# Mutating a minibinder against a RelE/ParE family toxin

The target was a type II toxin-antitoxin system RelE/ParE family toxin from Chitinophagaceae.

Target sequence: MTYIIVYVTTAEKELSKLPENEFIKIQNAINSLSENPFPPGHIKLEGAKEKLYRIRKGNYRIIYSVQKNIITITILKIGHRKDVYRP

Starting binder: MSEIERFFDEKEKEFERLAKTASLKELKVFANRVMTDAVNLVLDRMSYEVARILAEGFNDIISRLKEKERFVREFREALRRVKRKLVEVLE

Modelled complex:
């Protein structure tokens, strides 16, 4: 089953701001989710009412949801690990 | 003209304007937006076949093409091809 990938506005902007080399890597990692939404290294985020998942690519974390009934993966956030440690 | 035809025709016009000056990265961001908007357009009619048309129509072009000129040619063709396939399935 091949999933469609969509972006919320925030995640679209986050992706567009990545440096070119990171953009390519992150875009490809996201597109790979269409064939397998649960790749090795994915994490289900606990405590949320929604089923949210996270993958890593380099220093970036990608948070997404999977809605099987509409065959869609929604990219919710693309964050750099460095931003998490900023005050 | 159908809602689907109007949507893809408008996106093709916007793409051609953008392609004159935009970088490959900017064109890929636009392509991601087209996919998002297309899903919203057909959400109430989503099916395995509709999802496959959208994903197979765009995913590979977005992820694999590394040269702007080839991306422009292939994405233009993909817009037209996906339009035809969606009209056939949904209308």
């Amino acid at each position: 089953m091949t999933y469609i990938i969509v972006y919320v506005t925030t995640a679209e902007k986050e992706l567009s701001k990545l440096p070119e080399n990171e953009f390519i890597k992150i875009q490809n990692a996201i597109n790979s989710l269409s064939e397998n939404p649960f790749p090795p290294g994915h994490i289900k985020l606990e405590g949320a009412k929604e089923k949210l998942y996270r993958i890593r690519k380099g220093n970036y974390r990608i948070i997404y949801s999977v809605q099987k009934n509409i065959i869609t993966i929604t990219i919710l956030k693309i964050g750099h690990r460095k931003d998490v440690y900023r005050p | 003209m159908s809602e689907i035809e109007r949507f893809f025709d408008e996106k093709e016009k916007e793409f051609e304007r953008l392609a004159k000056t935009a970088s490959l990265k900017e064109l890929k961001v636009f392509a991601n937006r087209v996919m998002t908007d297309a899903v919203n357009l057909v959400l109430d009619r989503m099916s395995y076949e509709v999802a496959r048309i959208l994903a197979e129509g765009f995913n590979d072009i977005i992820s694999r093409l590394k040269e702007k000129e080839r991306f422009v040619r292939e994405f233009r063709e993909a817009l037209r091809r996906v339009k035809r396939k969606l009209v056939e399935v949904l209308e």

All structures and binding changes were computed rather than measured, reflecting how a structure prediction model rated each variant's interface.

1. R33Y, in binder helix 2, was predicted to be strongly deleterious relative to the starting design, the first template. R33 had packed against target E12 and formed a salt bridge with it, whereas the uncharged tyrosine only grazed target T9. Losing the charge pair probably contributed, although binder N32 also lost its hydrogen bond to target Q27.

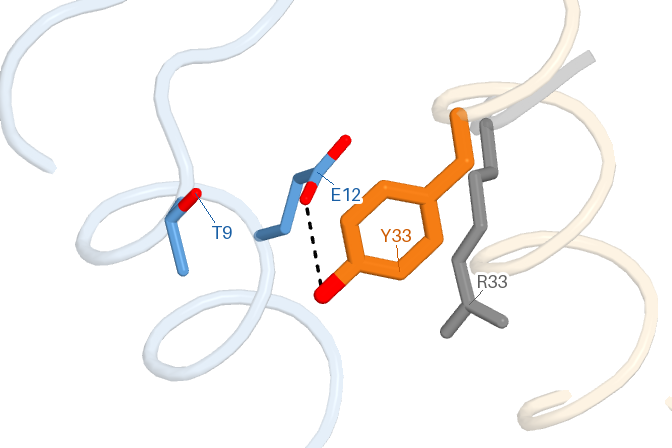
R33Y near target T9 and E12, with the old side chain in gray, the new one in orange and target residues in blue. The close-ups each come from a single predicted structure, whose polar contacts are dashed; the text follows the consensus of the predictions, so the two can differ.

2. V29I scored above the template. This helix 2 valine had rested against target E12, S16 and F23. Isoleucine, larger by one carbon, kept those contacts and also reached target L15, suggesting a fuller hydrophobic fit. The variant became the template.

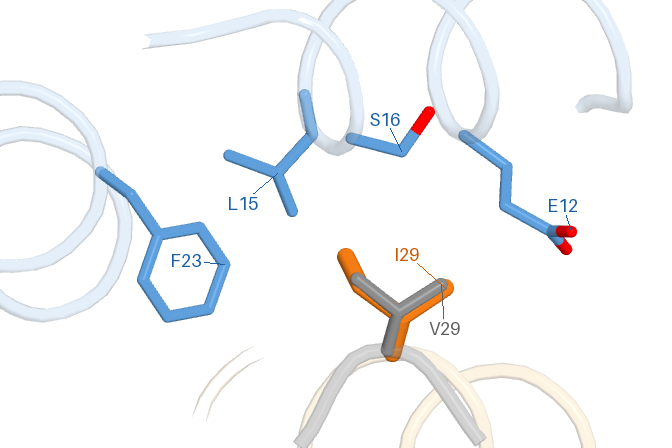
V29I among target E12, L15, S16 and F23.

3. K25V/S63H was predicted to be deleterious. In helix 2, binder K25 had hydrogen-bonded to the backbone of target S16 and L18 and lain against F23; the short, nonpolar valine merely brushed target K13 and S16. In helix 3, position 63 exchanged target N31 for Y7 and Q27. The binder also shifted on the target, and neither mutation could be blamed alone.

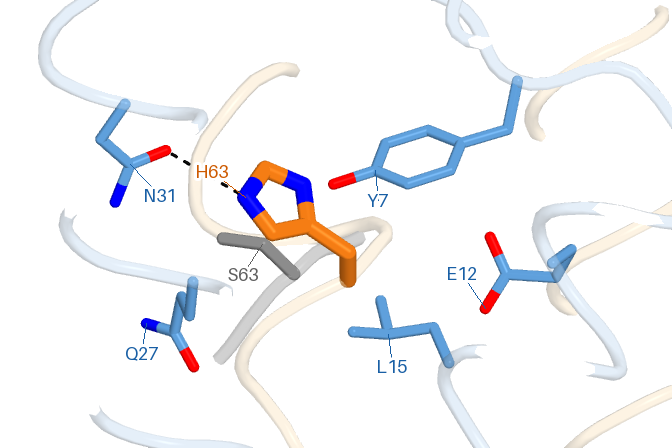
S63H with target Y7, Q27 and N31, the old binder superimposed on the new pose.

4. A51V/S63H was predicted to be neutral and was not kept. Valine in helix 3 touched target I4 and I71, as alanine had, while H63 stayed against target N31 and added a hydrogen bond. Tolerance of histidine here suggested that K25V had been the costlier mutation in the previous variant.

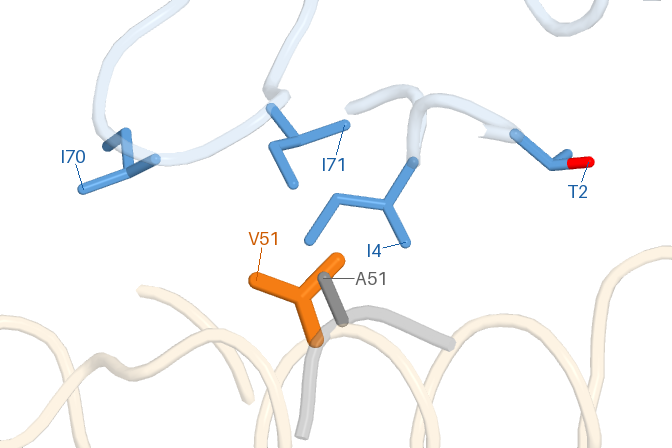
A51V beside target T2, I4, I70 and I71.

5. R33H/T36V scored far below the template. Binder R33 had supplied the salt bridge to target E12, and T36, a helical turn away, had touched target V6 and hydrogen-bonded to the backbone of Y7. Histidine is mostly uncharged and valine lacks threonine's hydroxyl, so both polar links were plausibly lost. The variant could not be placed reliably on the target, leaving its contacts unknown.

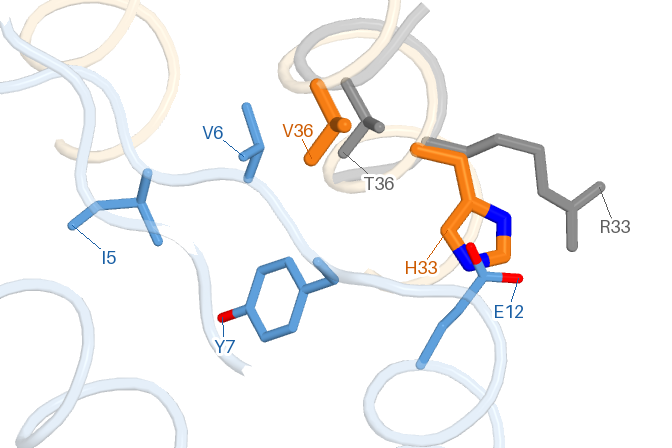
R33H/T36V superimposed on the template's pose, with target I5, V6, Y7 and E12.

6. I29N was predicted to be strongly deleterious. Isoleucine had spanned target E12, L15, S16 and F23, but asparagine retained only E12. A polar amide appeared ill suited to the nonpolar surface of target L15 and F23, consistent with the earlier gain from enlarging valine.

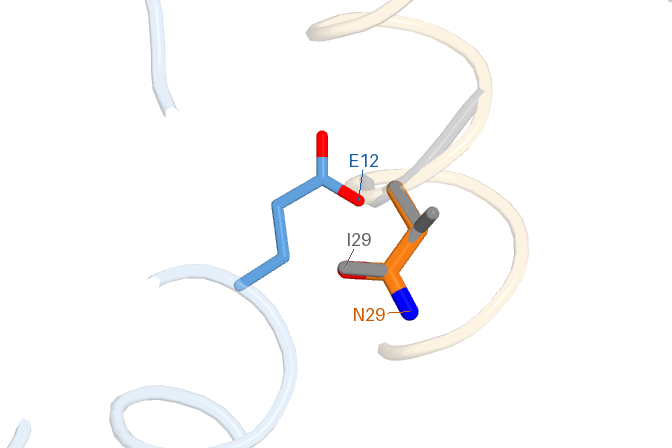
I29N beside target E12, the old binder superimposed on the new pose.

7. L54Y/N59Q, both in helix 3, was predicted to be beneficial and was carried forward. Tyrosine lay against target I4, as leucine had. Binder N59 had hydrogen-bonded to the backbone of target Y3; the longer glutamine packed against target I5 and bonded to its backbone and to target N31. That extra reach may explain the gain, although the mutations were not tested separately.

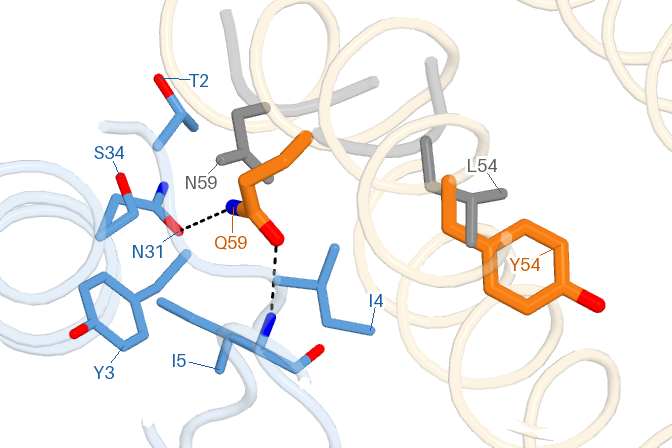
L54Y/N59Q with target Y3, I4, I5 and N31.

8. Y48E scored about level with the template, which was retained. Glutamate at this helix 3 position touched target M1 and I71 just as tyrosine had, so the aromatic ring seemed dispensable. Binder Q59 lost its hydrogen bond to target N31 without evident cost.

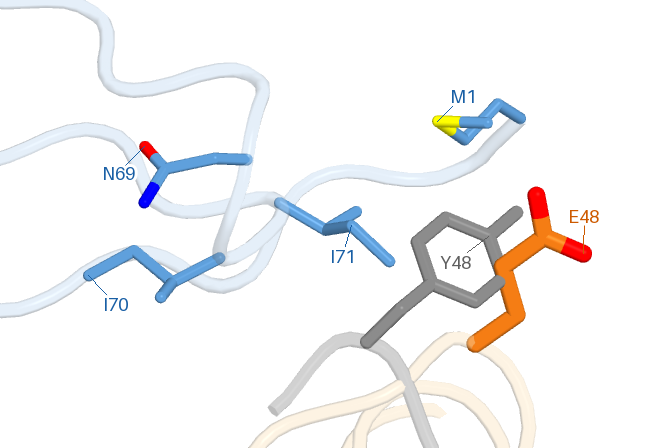
Y48E near target M1, N69, I70 and I71.

9. S63T was predicted to be neutral. Serine had rested against target N31, and threonine hydrogen-bonded to it while binder Q59 ceased to. One bond may simply have replaced the other, and the template kept its serine.

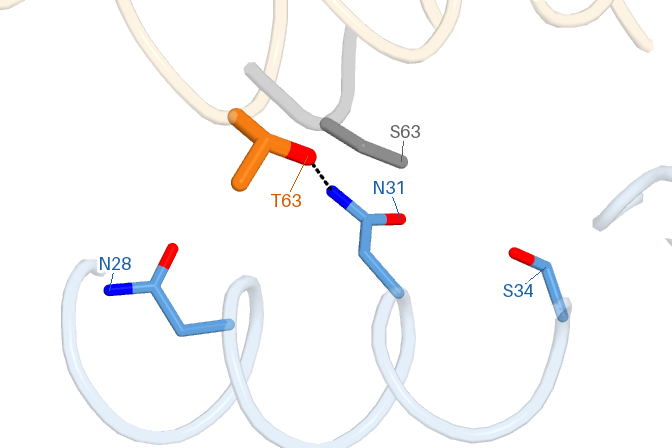
S63T with target N28, N31 and S34.

10. K25R/R33Q scored far below the template. Binder R25 preserved the backbone hydrogen bonds to target S16 and L18 and added a salt bridge to target E20. Binder Q33 still touched target E12 but could not pair with its charge. As with the earlier replacements of R33, removing that positive charge was the likeliest cause, though a cost from K25R could not be excluded.

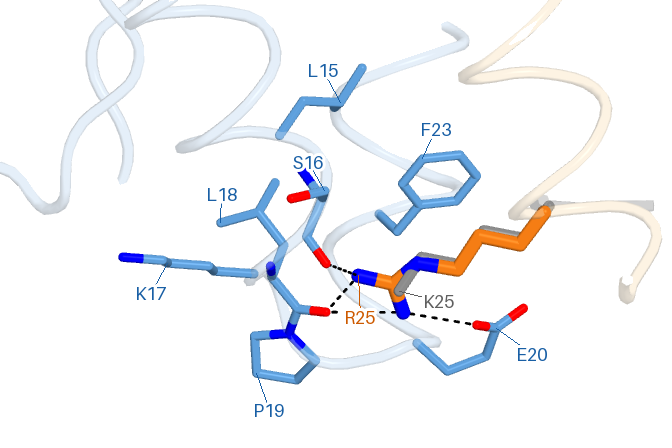
K25R beside target S16, L18, E20 and F23.

11. R52A was predicted to be neutral, leaving the template unchanged. This helix 3 arginine had only skimmed target M1 and I71, and alanine made no consistent contact. Unlike binder R33, it had no charged partner on the target, which probably explains why it was expendable.

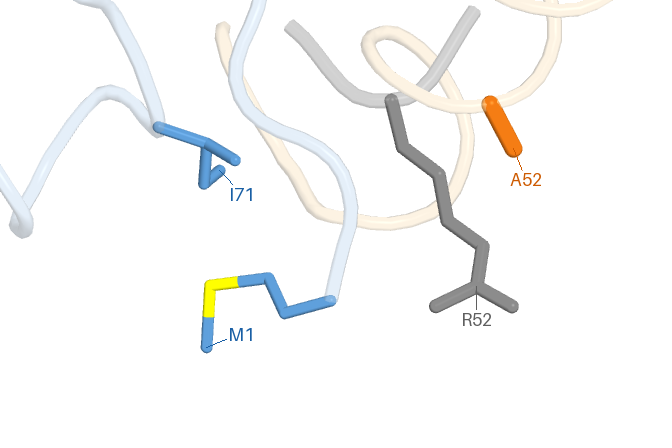
R52A near target M1 and I71.

12. For K25I, the prediction was strongly deleterious. Isoleucine kept lysine's packing against target E20 and F23 but lost the hydrogen bonds to the backbone of target S16 and L18. This single mutation suggested that packing alone was insufficient here, and that lysine's amino group mattered as a donor to backbone carbonyls.

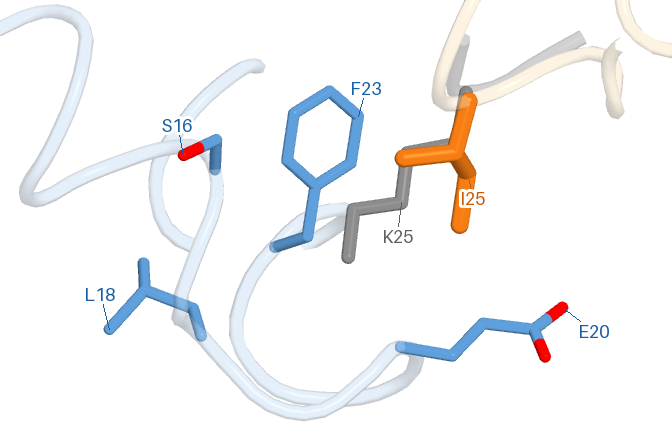
K25I with target S16, L18, E20 and F23.

13. R52K/S63T scored much like the template and was set aside. Lysine gave up arginine's glancing contact with target M1 and I71, and threonine again took over from binder Q59 in bonding to target N31. The result agreed with the neutral single mutations at both positions.

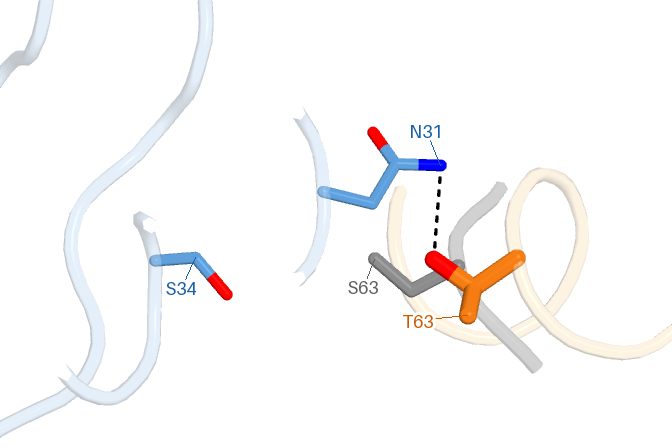
S63T beside target N31 and S34.

14. Y54F/A55V was predicted to be neutral and was not adopted. Phenylalanine stayed against target I4, suggesting that the tyrosine hydroxyl was unnecessary. Valine packed against target T2 and I4, which alanine had scarcely reached, but the closer contact brought no evident gain.

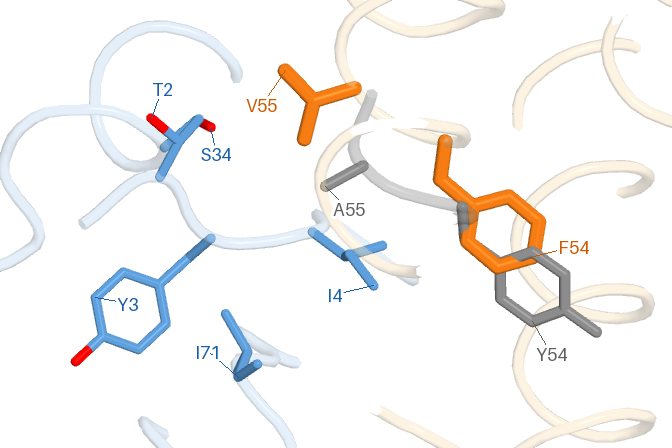
Y54F/A55V with target T2, Y3, I4 and I71.

15. N32V/S63D scored far below the template. Valine in helix 2 kept asparagine's contact with target Y7 but lost its hydrogen bond to target Q27. Aspartate touched and hydrogen-bonded to target N31. Either the missing bond or the expense of partly burying a new negative charge could have been responsible.

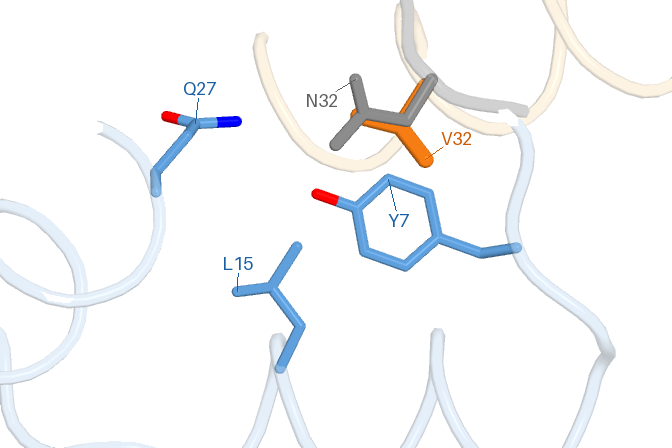
N32V among target Y7, L15 and Q27.

16. K28R/V39L, both in helix 2, was predicted to be strongly deleterious. Arginine rested on target F23, which lysine had only grazed, and leucine touched target V6 as valine had. These local contacts did not explain the drop. Elsewhere, binder I29 lost target L15 and binder M35 lost target I4, so the larger side chains may have disturbed the helix's seating.

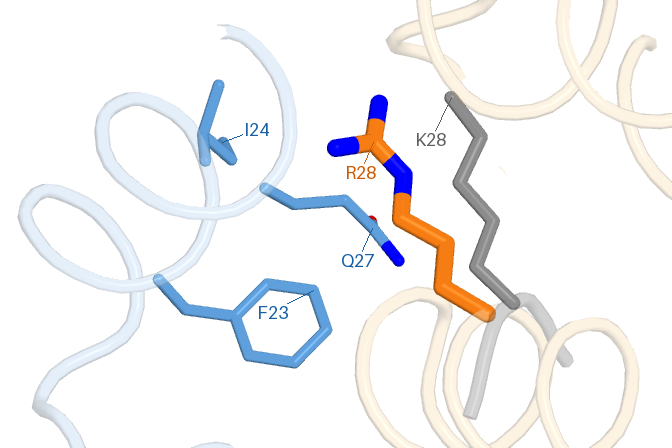
K28R near target F23, I24 and Q27.

17. M35Q/S63A scored above the template and replaced it. Glutamine in helix 2 kept methionine's packing against target I4 and added a hydrogen bond to the backbone of target I5. Alanine still touched target N31, while binder Q59 lost its packing against target I5 and its bond to N31. Pairing an amide with the target's strand backbone was a plausible source of the gain, but neither mutation was tested alone.

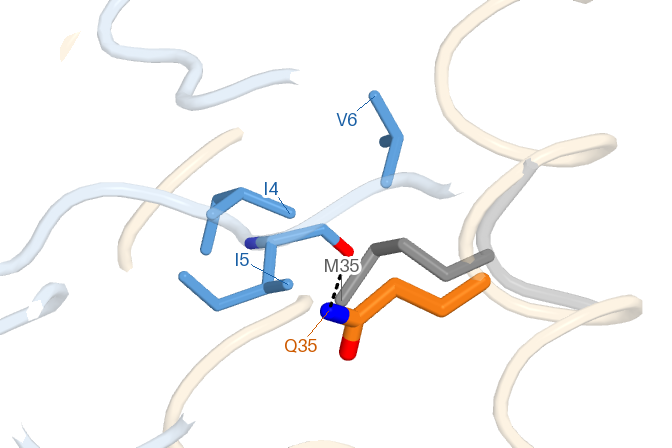
M35Q alongside target I4, I5 and V6.

The best design carried V29I/M35Q/L54Y/N59Q/S63A and scored far above the starting binder, with a confidently predicted interface.

Final binder: MSEIERFFDEKEKEFERLAKTASLKELKIFANRVQTDAVNLVLDRMSYEVARIYAEGFQDIIARLKEKERFVREFREALRRVKRKLVEVLE

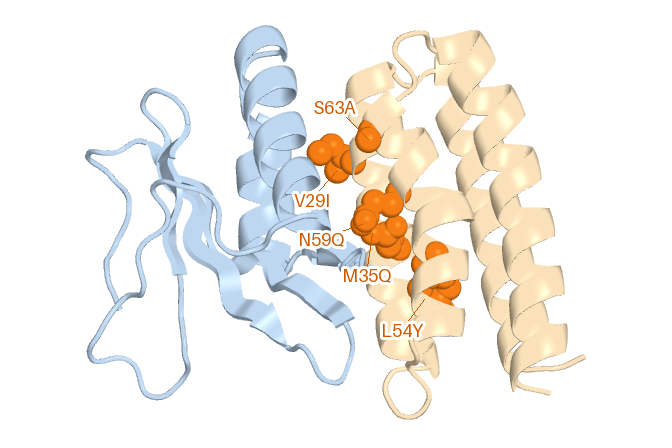
The final complex, with the target in pale blue, the binder in pale orange and side chains that differ from the start as orange spheres.

Against this target, the predictions favored three anchors on binder helix 2. Position 25 called for a long hydrogen-bond donor, such as lysine, to reach the backbone of target S16 and L18. Position 29 suited a hydrophobic isoleucine against target L15 and F23, and position 33 an arginine paired with target E12. Binder N32 and T36, which bonded to target Q27 and the backbone of target Y7, also seemed worth preserving, although each was changed only in a double mutant.

Along the target's N-terminal strand, the favored design combined backbone hydrogen bonds with nonpolar packing. Binder Q35 bonded to target I5 and binder Q59 to target Y3 and I5, while binder V39, A51 and Y54 covered target I4. Binder positions 48 and 52 tolerated the replacements tried, and position 63 accepted several uncharged side chains.

The predictions argued against a branched nonpolar residue at binder position 25, a polar one at 29 and any loss of positive charge at 33, as well as the pairs N32V/S63D and K28R/V39L. They favored a binder that kept its helix 2 anchors intact while offering additional hydrogen bonds to the target's strand backbone.